# Side-chain swaps in a minibinder against a lactoylglutathione lyase family enzyme

The starting design is an 83-residue minibinder that lays two helices across the strands and neighbouring loops of its target, a catechol 2,3-dioxygenase-like lactoylglutathione lyase family enzyme from Sphingomonadales.

Target sequence: MFSHSFLGTNDVDKSRAFYTSVMTALGHTTAVPLPHGTAFPSAAGALVVAKPANGEAHTVSNGHTLGFKASDSAAVDAWHAAGIANGGTSEGEPGVRVNSPGQQYGAYLRDPDGNKICAFAPNPGT

Starting design: SMMEPILRAAMEVIMHMAGEIVIAKTPSDKRYYIEIAKDIFKFVAQNSVRLGKELIGEVKREYGKDKFVKQLLKAMREEVAKQ

A model of the two together, with the target as the first chain:
């Protein structure tokens, strides 16, 4: 469905460390350093995390969440732990989302810039 | 190989950056997209000269009339020549 996504950062080094760790937990081990950001190309598409083109500070888009596909619940757990260990904060612990359609296994983070992200996998009980 | 799907994802980002060069309103914004495209292209060309040359052809075909895209194309050809 998606070709790529662009997220903003105000601190390239913190952003690179965070996204390298969480993308590795999802099996996406390619990181391409840029002067003002990092690109993460994968077979499933690409993420770019960079300073805004206009030179202004990045600000968080209210209501925006970027969702990542994870292969299984173990990948969701590793993704969430890697994020917390590398400058992110939890916005929802790994677990089955029992109140959602499909009841998938997921977790939520804020990256070092405050961008909201999540990772979801099939429910391990199905 | 497993590298080709990864390289093609990077090539799609470069094609998007080339389109952004054309529509960007200021030379500063155009240079921002040129620099991103150049650095991602280094990754592509270092891993596949064939895909690097293929992408040069696509960028030229789609956007090759634009003055700033011509600057990107020059840098891409120089990068392939280094490999």
């Amino acid at each position: 469905m998606f070709s790529h996504s662009f997220l903003g950062t105000n601190d390239v080094d913190k952003s690179r460390a965070f996204y390298t760790s969480v993308m590795t937990a999802l099996g996406h081990t390619t990181a391409v350093p840029l002067p003002h950001g990092t690109a993460f190309p994968s077979a499933a598409g690409a993420l770019v995390v960079a300073k805004p083109a206009n030179g202004e500070a990045h600000t968080v888009s209210n209501g925006h969440t970027l969702g990542f596909k994870a292969s299984d619940s173990a990948a969701v757990d590793a993704w969430h732990a890697a994020g917390i260990a590398n400058g992110g904060t939890s916005e929802g612990e790994p677990g089955v989302r029992v109140n959602s359609p499909g009841q998938q296994y997921g977790a939520y983070l804020r990256d070092p810039d405050g961008n909201k992200i999540c990772a979801f996998a099939p429910n391990p009980g199905t | 190989s497993m590298m080709e799907p990864i390289l093609r994802a990077a090539m799609e980002v470069i094609m998007h950056m080339a389109g952004e060069i054309v529509i960007a309103k200021t030379p500063s914004d155009k240079r921002y997209y040129i620099e991103i495209a150049k650095d991602i292209f280094k990754f592509v060309a270092q891993n596949s000269v064939r895909l690097g040359k293929e992408l040069i052809g696509e960028v030229k075909r789609e956007y090759g009339k634009d003055k700033f895209v011509k600057q990107l194309l020059k840098a891409m050809r120089e990068e392939v020549a280094k490999q």

On binder helix 1, P5, I6, A9 and A10 cover a patch formed by target T30, P41, S42, A43 and G45, while V13, H16 and M17 lie over the target strand carrying H4 and F6. On helix 2, Y32 hydrogen-bonds to the backbone of target K51, and D39, I40 and F43 rest against target T30, V32, L34, P35 and A39. All structures and effects on binding described here are computed, not measured.

Each candidate is built on the reference, the best design so far, and compared with it. Swaps always name binder residues.

## Candidate 1: A9L and D29T

Together, A9L and D29T are predicted to weaken binding. In the reference, binder A9 sits against target G45, and D29 only grazes target A53 and N54. The candidate cannot be placed reliably on the target, so its contacts offer no explanation. Leucine may be too large for the space beside G45, but neither swap is tested alone. The starting design remains the reference.

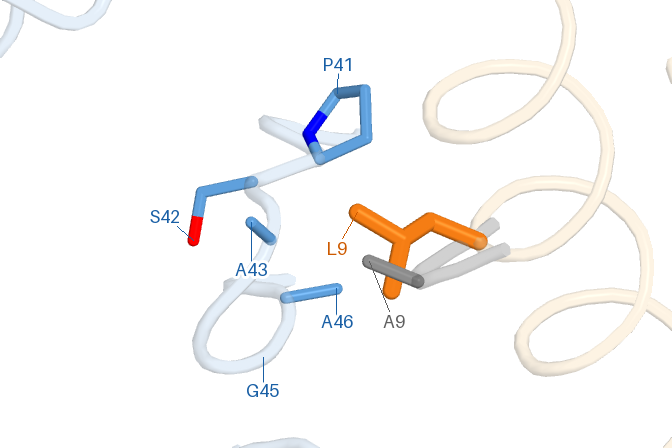
A9L near target P41, A43 and G45, with the old side chain in gray, the new one in orange and target residues in blue. These views use one predicted model apiece and draw its polar contacts as dashes; the text goes by what most predictions agree on, which may be fewer bonds.

## Candidate 2: I36D

I36D is predicted to strengthen binding greatly. The isoleucine on helix 2 hardly reaches target F6 and L34, whereas aspartate settles against L34 and H36 and hydrogen-bonds to both the backbone and the side chain of target H36. Binder A9, H16 and Y32 also gain contacts, although V13 loses target H4. The likely benefit is that a carboxylate pairs with loop donors that a hydrocarbon cannot use. This candidate becomes the reference.

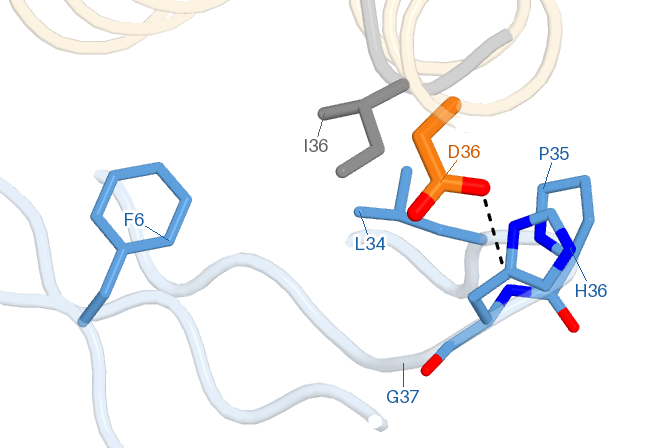
I36D with target F6, L34, P35 and H36.

## Candidate 3: A10I

With A10I, the design ranks lower. Either side chain touches target P41, but elsewhere binder I6 loses target T30, A9 loses target P41 and I40 loses target A39, while V13 regains target H4. The branched side chain probably props the helix away from a surface that alanine fits closely. Alanine stays.

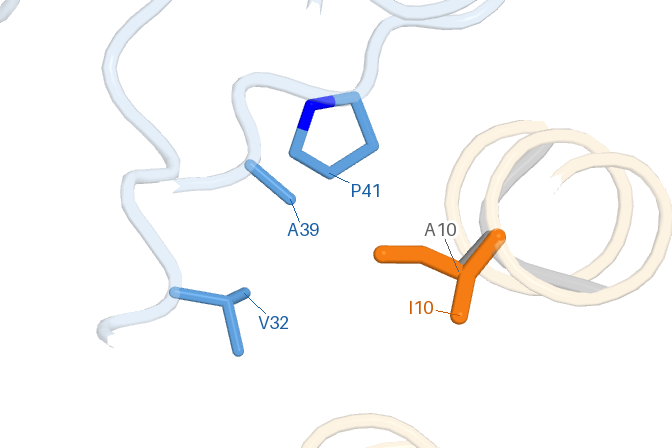
A10I beside target V32, A39 and P41.

## Candidate 4: D29E

The swap D29E is predicted to be beneficial. Aspartate only skims the target loop at A53 and N54, while glutamate makes full contact with N54. Since the charge is unchanged, the reach of one extra methylene is the plausible cause. E29 joins D36 in the reference.

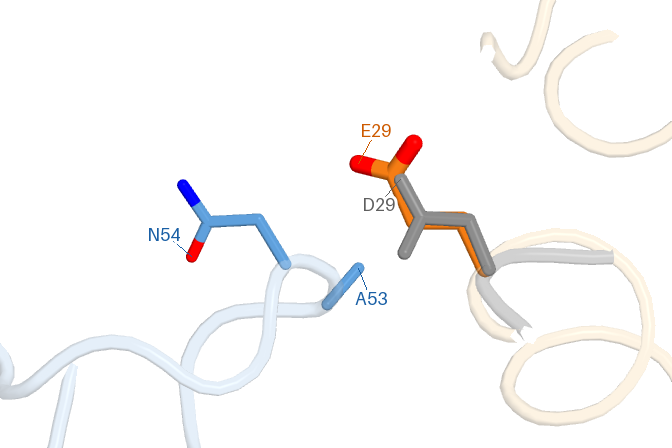
D29E next to target A53 and N54.

## Candidate 5: E12D and E29Q

Pairing E12D with E29Q is predicted to be neutral. Binder position 12 stays at the fringe of target S3 and H4, and glutamine at 29 keeps the contact with target N54. This fits the idea that length matters more than charge at 29, although the two swaps could offset each other. Neither is carried forward.

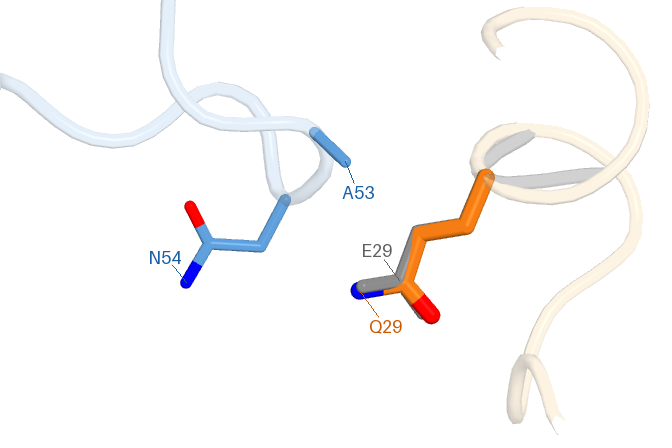
E29Q with target A53 and N54.

## Candidate 6: H16F and D39A

The candidate carrying H16F and D39A ranks about level with the reference. Phenylalanine still covers target H4 and F6 but cannot make the histidine's hydrogen bond to H4. Binder position 39 trades target P35 for L34, and binder E35 loses target H36. Small gains and losses may cancel here, and the reference is unchanged.

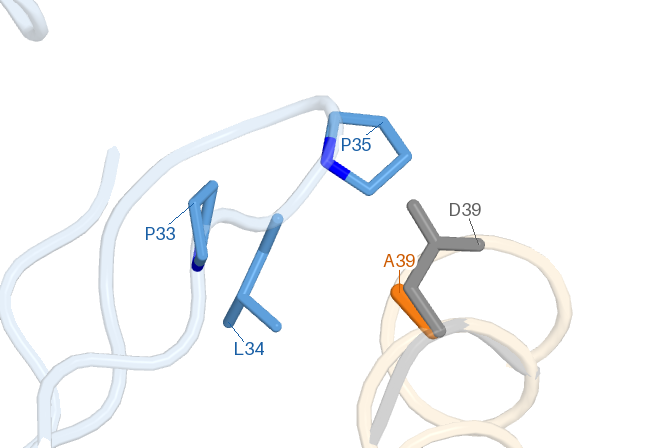
D39A alongside target P33, L34 and P35.

## Candidate 7: I6H and M17W

I6H with M17W is predicted to diminish binding. Tryptophan extends from target F6 to L34 and V48, and a few other contacts appear, including a hydrogen bond from binder E12 to target S3. However, position 6 loses target T30, binder A9 and A10 both leave target P41, and H16 loses its hydrogen bond to target H4. The added contacts seem to cost helix 1 its close seating, and either swap could be responsible. Both are dropped.

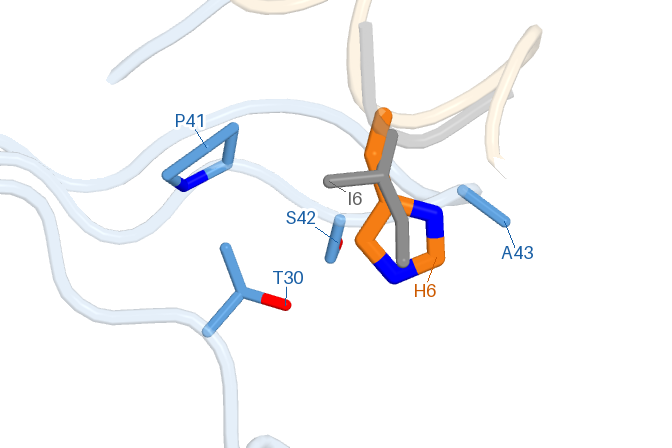
I6H among target T30, P41, S42 and A43.

## Candidate 8: D39A and I40L

Combining D39A with I40L is predicted to boost binding. Alanine at 39 keeps target P35 and adds L34, while leucine at 40 shifts from target L34 to V32 and retains target A39. Binder V13 picks up target H4, and E35 picks up target P35.

The pair plausibly fits this nonpolar stretch better and removes a charge from beside it. D39A gave no net gain alongside H16F, but that does not isolate the role of I40L. Both swaps enter the reference.

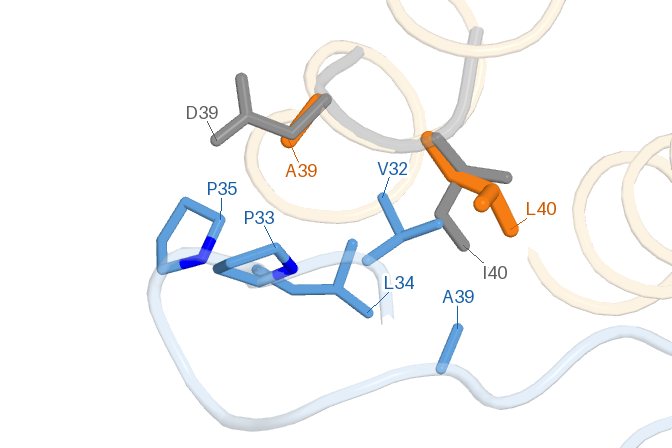
D39A and I40L against target V32, L34, P35 and A39.

## Candidate 9: V13T and Y32S

V13T plus Y32S is predicted to be deleterious. Binder Y32 spans target H36, K51, P52 and A53 and hydrogen-bonds to the K51 backbone. Serine keeps A53 and forms a hydrogen bond to target H36, but gives up K51 and P52. Threonine at 13 meanwhile exchanges target H4 and V48 for F6. Losing the broad ring and putting a hydroxyl among nonpolar groups may both contribute. The reference stands.

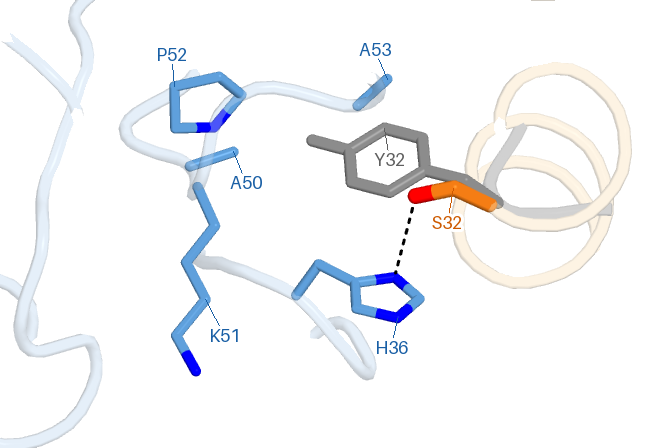
Y32S with target H36, K51, P52 and A53.

## Candidate 10: P5Q

P5Q leaves the ranking essentially unchanged. Near the start of helix 1, glutamine touches target A43 just as proline does, and its amide finds no hydrogen-bond partner on the target. The reference keeps P5.

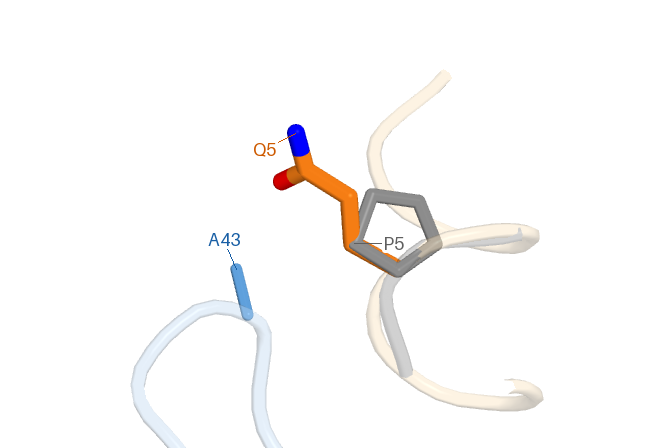
P5Q beside target A43.

## Candidate 11: D36F and L40Q

With D36F and L40Q, the design ranks far lower. Phenylalanine lies against target L34, H36 and A50, but both hydrogen bonds to H36 disappear. Glutamine at 40 gives up the leucine's fit against target V32 and A39, retaining only glancing contacts. Each position appears to receive chemistry unsuited to its surroundings, though the size of the drop cannot be assigned to either alone. Neither swap is kept.

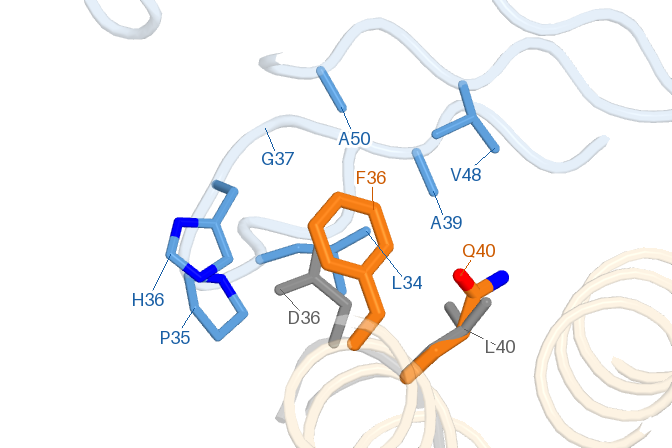
D36F and L40Q with target L34, H36, A39 and A50.

## Candidate 12: I6M

The predicted effect of I6M is neutral. Methionine covers the same target residues as isoleucine, T30, P41 and S42. Binder M2 gains target A43 while A9 loses target P41, apparently an even trade. The site seems to accept either aliphatic shape, and I6 is retained.

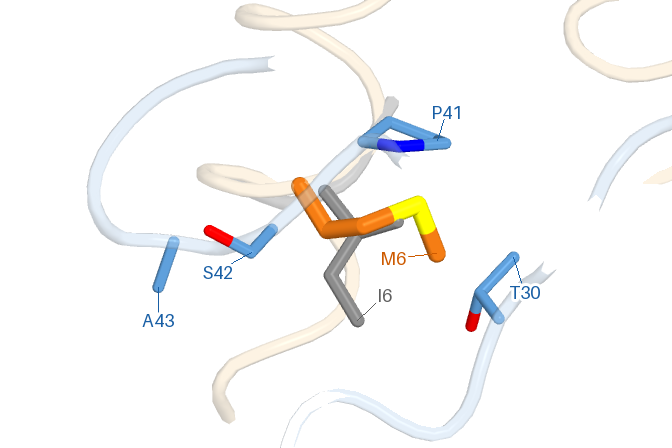
I6M near target T30, P41 and S42.

## Candidate 13: D36T

On its own, D36T is predicted to weaken binding. Threonine still meets target L34 but loses its hold on target H36, hydrogen bonds included, and binder L40 slips off target A39. This single swap suggests that being small and polar is not enough: the side chain needs to engage H36. Aspartate stays.

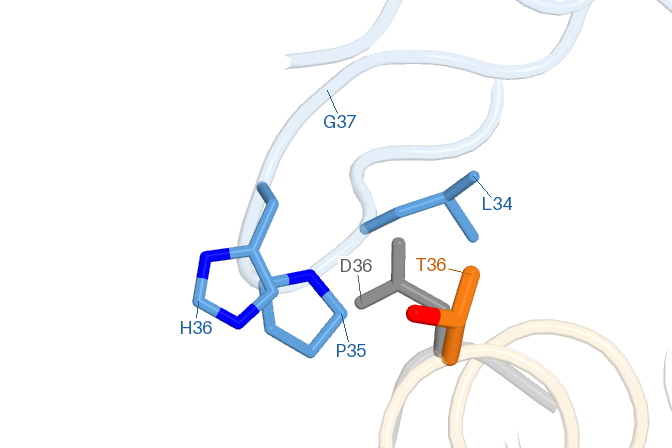
D36T next to target L34, P35 and H36.

## Candidate 14: D36E

D36E ranks on a par with the reference. Glutamate preserves the contacts with target L34 and H36 and the hydrogen bond to the H36 backbone, losing only the bond to its side chain. Set beside the threonine result, this points to a carboxylate reaching that backbone as the important feature. The reference keeps D36.

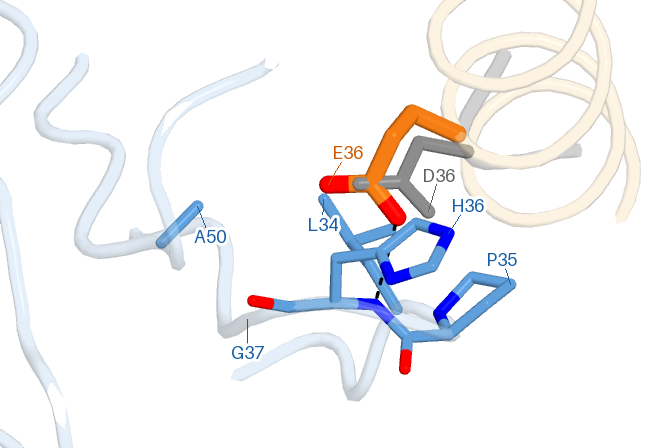
D36E with target L34, H36 and A50.

## Candidate 15: P5L

P5L is predicted neither to strengthen nor to weaken binding. Leucine takes over the proline's contact with target A43, which binder M2 now also touches. Extra nonpolar surface seems to earn little at this edge of the interface, and the swap is not adopted.

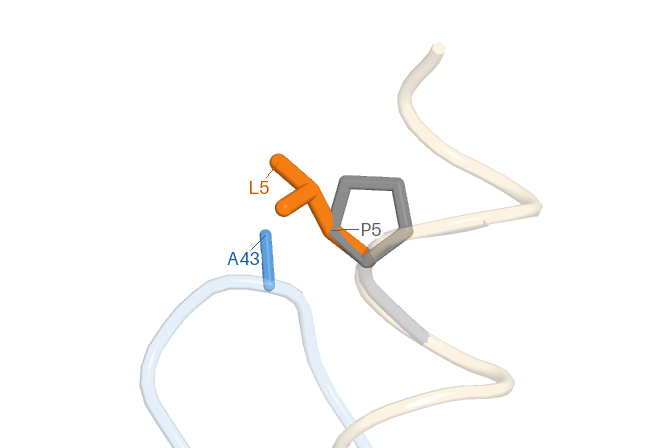
P5L next to target A43.

## Candidate 16: Y33E

The Y33E candidate ranks lower. In the reference, binder Y33 leans on target A53, which glutamate scarcely reaches. A ring probably covers that methyl group better than a charged chain does, and another acid near binder E29 and D36 may also be unfavorable. Tyrosine is retained.

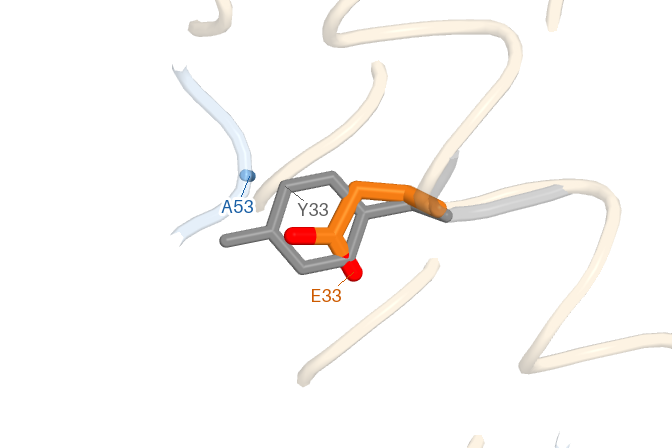
Y33E beside target A53.

## Candidate 17: V13A and E35I

Taken together, V13A and E35I are predicted to diminish binding. Alanine loses the valine's close contact with target H4 and V48, while isoleucine at 35 meets target P35 and H36 as glutamate does. The contacts point toward a gap under position 13, but a cost from E35I cannot be excluded. Both swaps are set aside.

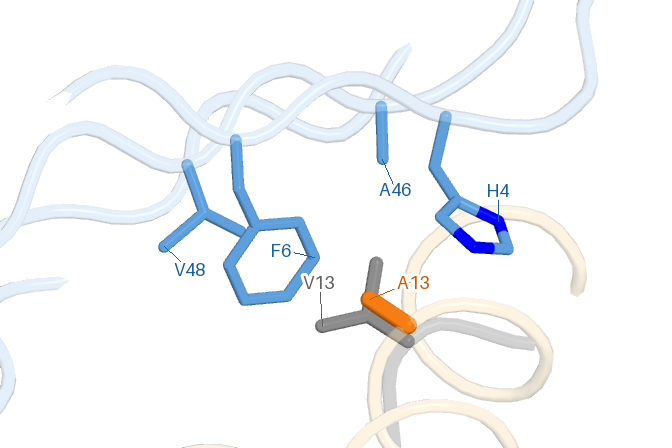
V13A among target H4, F6, A46 and V48.

## Candidate 18: P5N

P5N is predicted to be neutral. Asparagine touches target A43, as proline, glutamine and leucine all do, which suggests that this contact depends little on side-chain chemistry. The reference does not change.

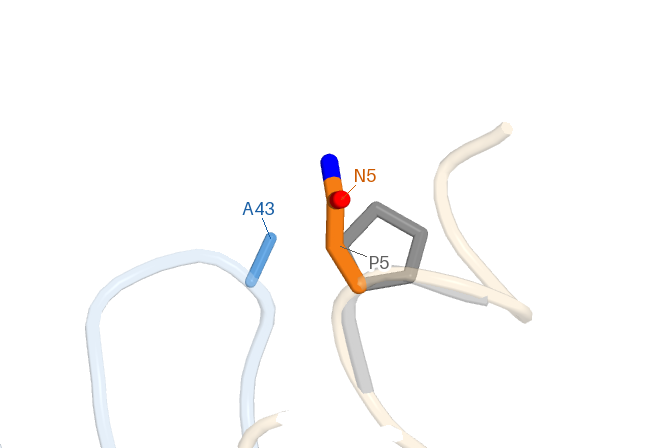
P5N with target A43.

## The final design: D29E, I36D, D39A and I40L

The best design overall is candidate 8. It ranks far higher than the start, its interface is predicted with confidence, and all four of its swaps lie on helix 2.

Final design: SMMEPILRAAMEVIMHMAGEIVIAKTPSEKRYYIEDAKALFKFVAQNSVRLGKELIGEVKREYGKDKFVKQLLKAMREEVAKQ

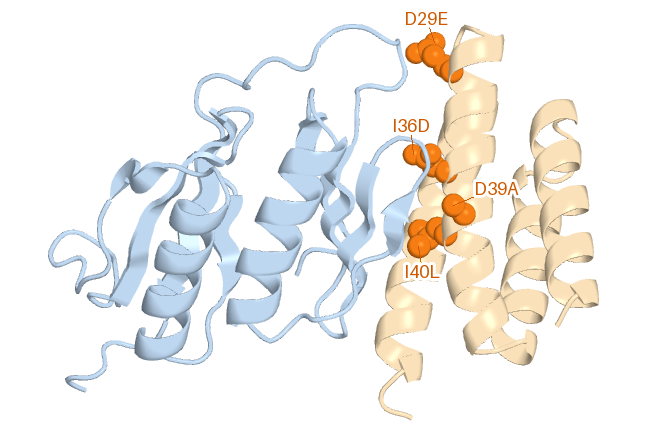
The final complex, with the target in pale blue, the binder in pale orange and the side chains that differ from the start as orange spheres.

## What this target wants from a binder

Most clearly, the predictions favor a carboxylate at binder position 36 that hydrogen-bonds to the backbone of target H36. Aspartate and glutamate both serve, whereas designs with isoleucine, threonine or phenylalanine rank lower, the phenylalanine as part of a pair.

Further along helix 2, they favor alanine at 39 together with leucine at 40 over the nonpolar target residues V32, L34, P35 and A39. Toward the target loop from K51 to N54, the preferred arrangement is tyrosine at 33, probably tyrosine at 32, and a side chain at 29 long enough to reach target N54.

On helix 1, the predictions favor a close fit: alanine at 10 against target P41, and isoleucine or methionine at 6. Paired swaps suggest, less firmly, keeping alanine at 9, valine at 13 and a ring at 16 over target H4 and F6. Position 5 tolerates every residue tried. The changes to avoid, by these predictions, are added bulk where helix 1 already lies close, smaller or polar replacements for well-seated nonpolar and aromatic side chains, and any swap that gives up the hydrogen bond to the backbone of target H36.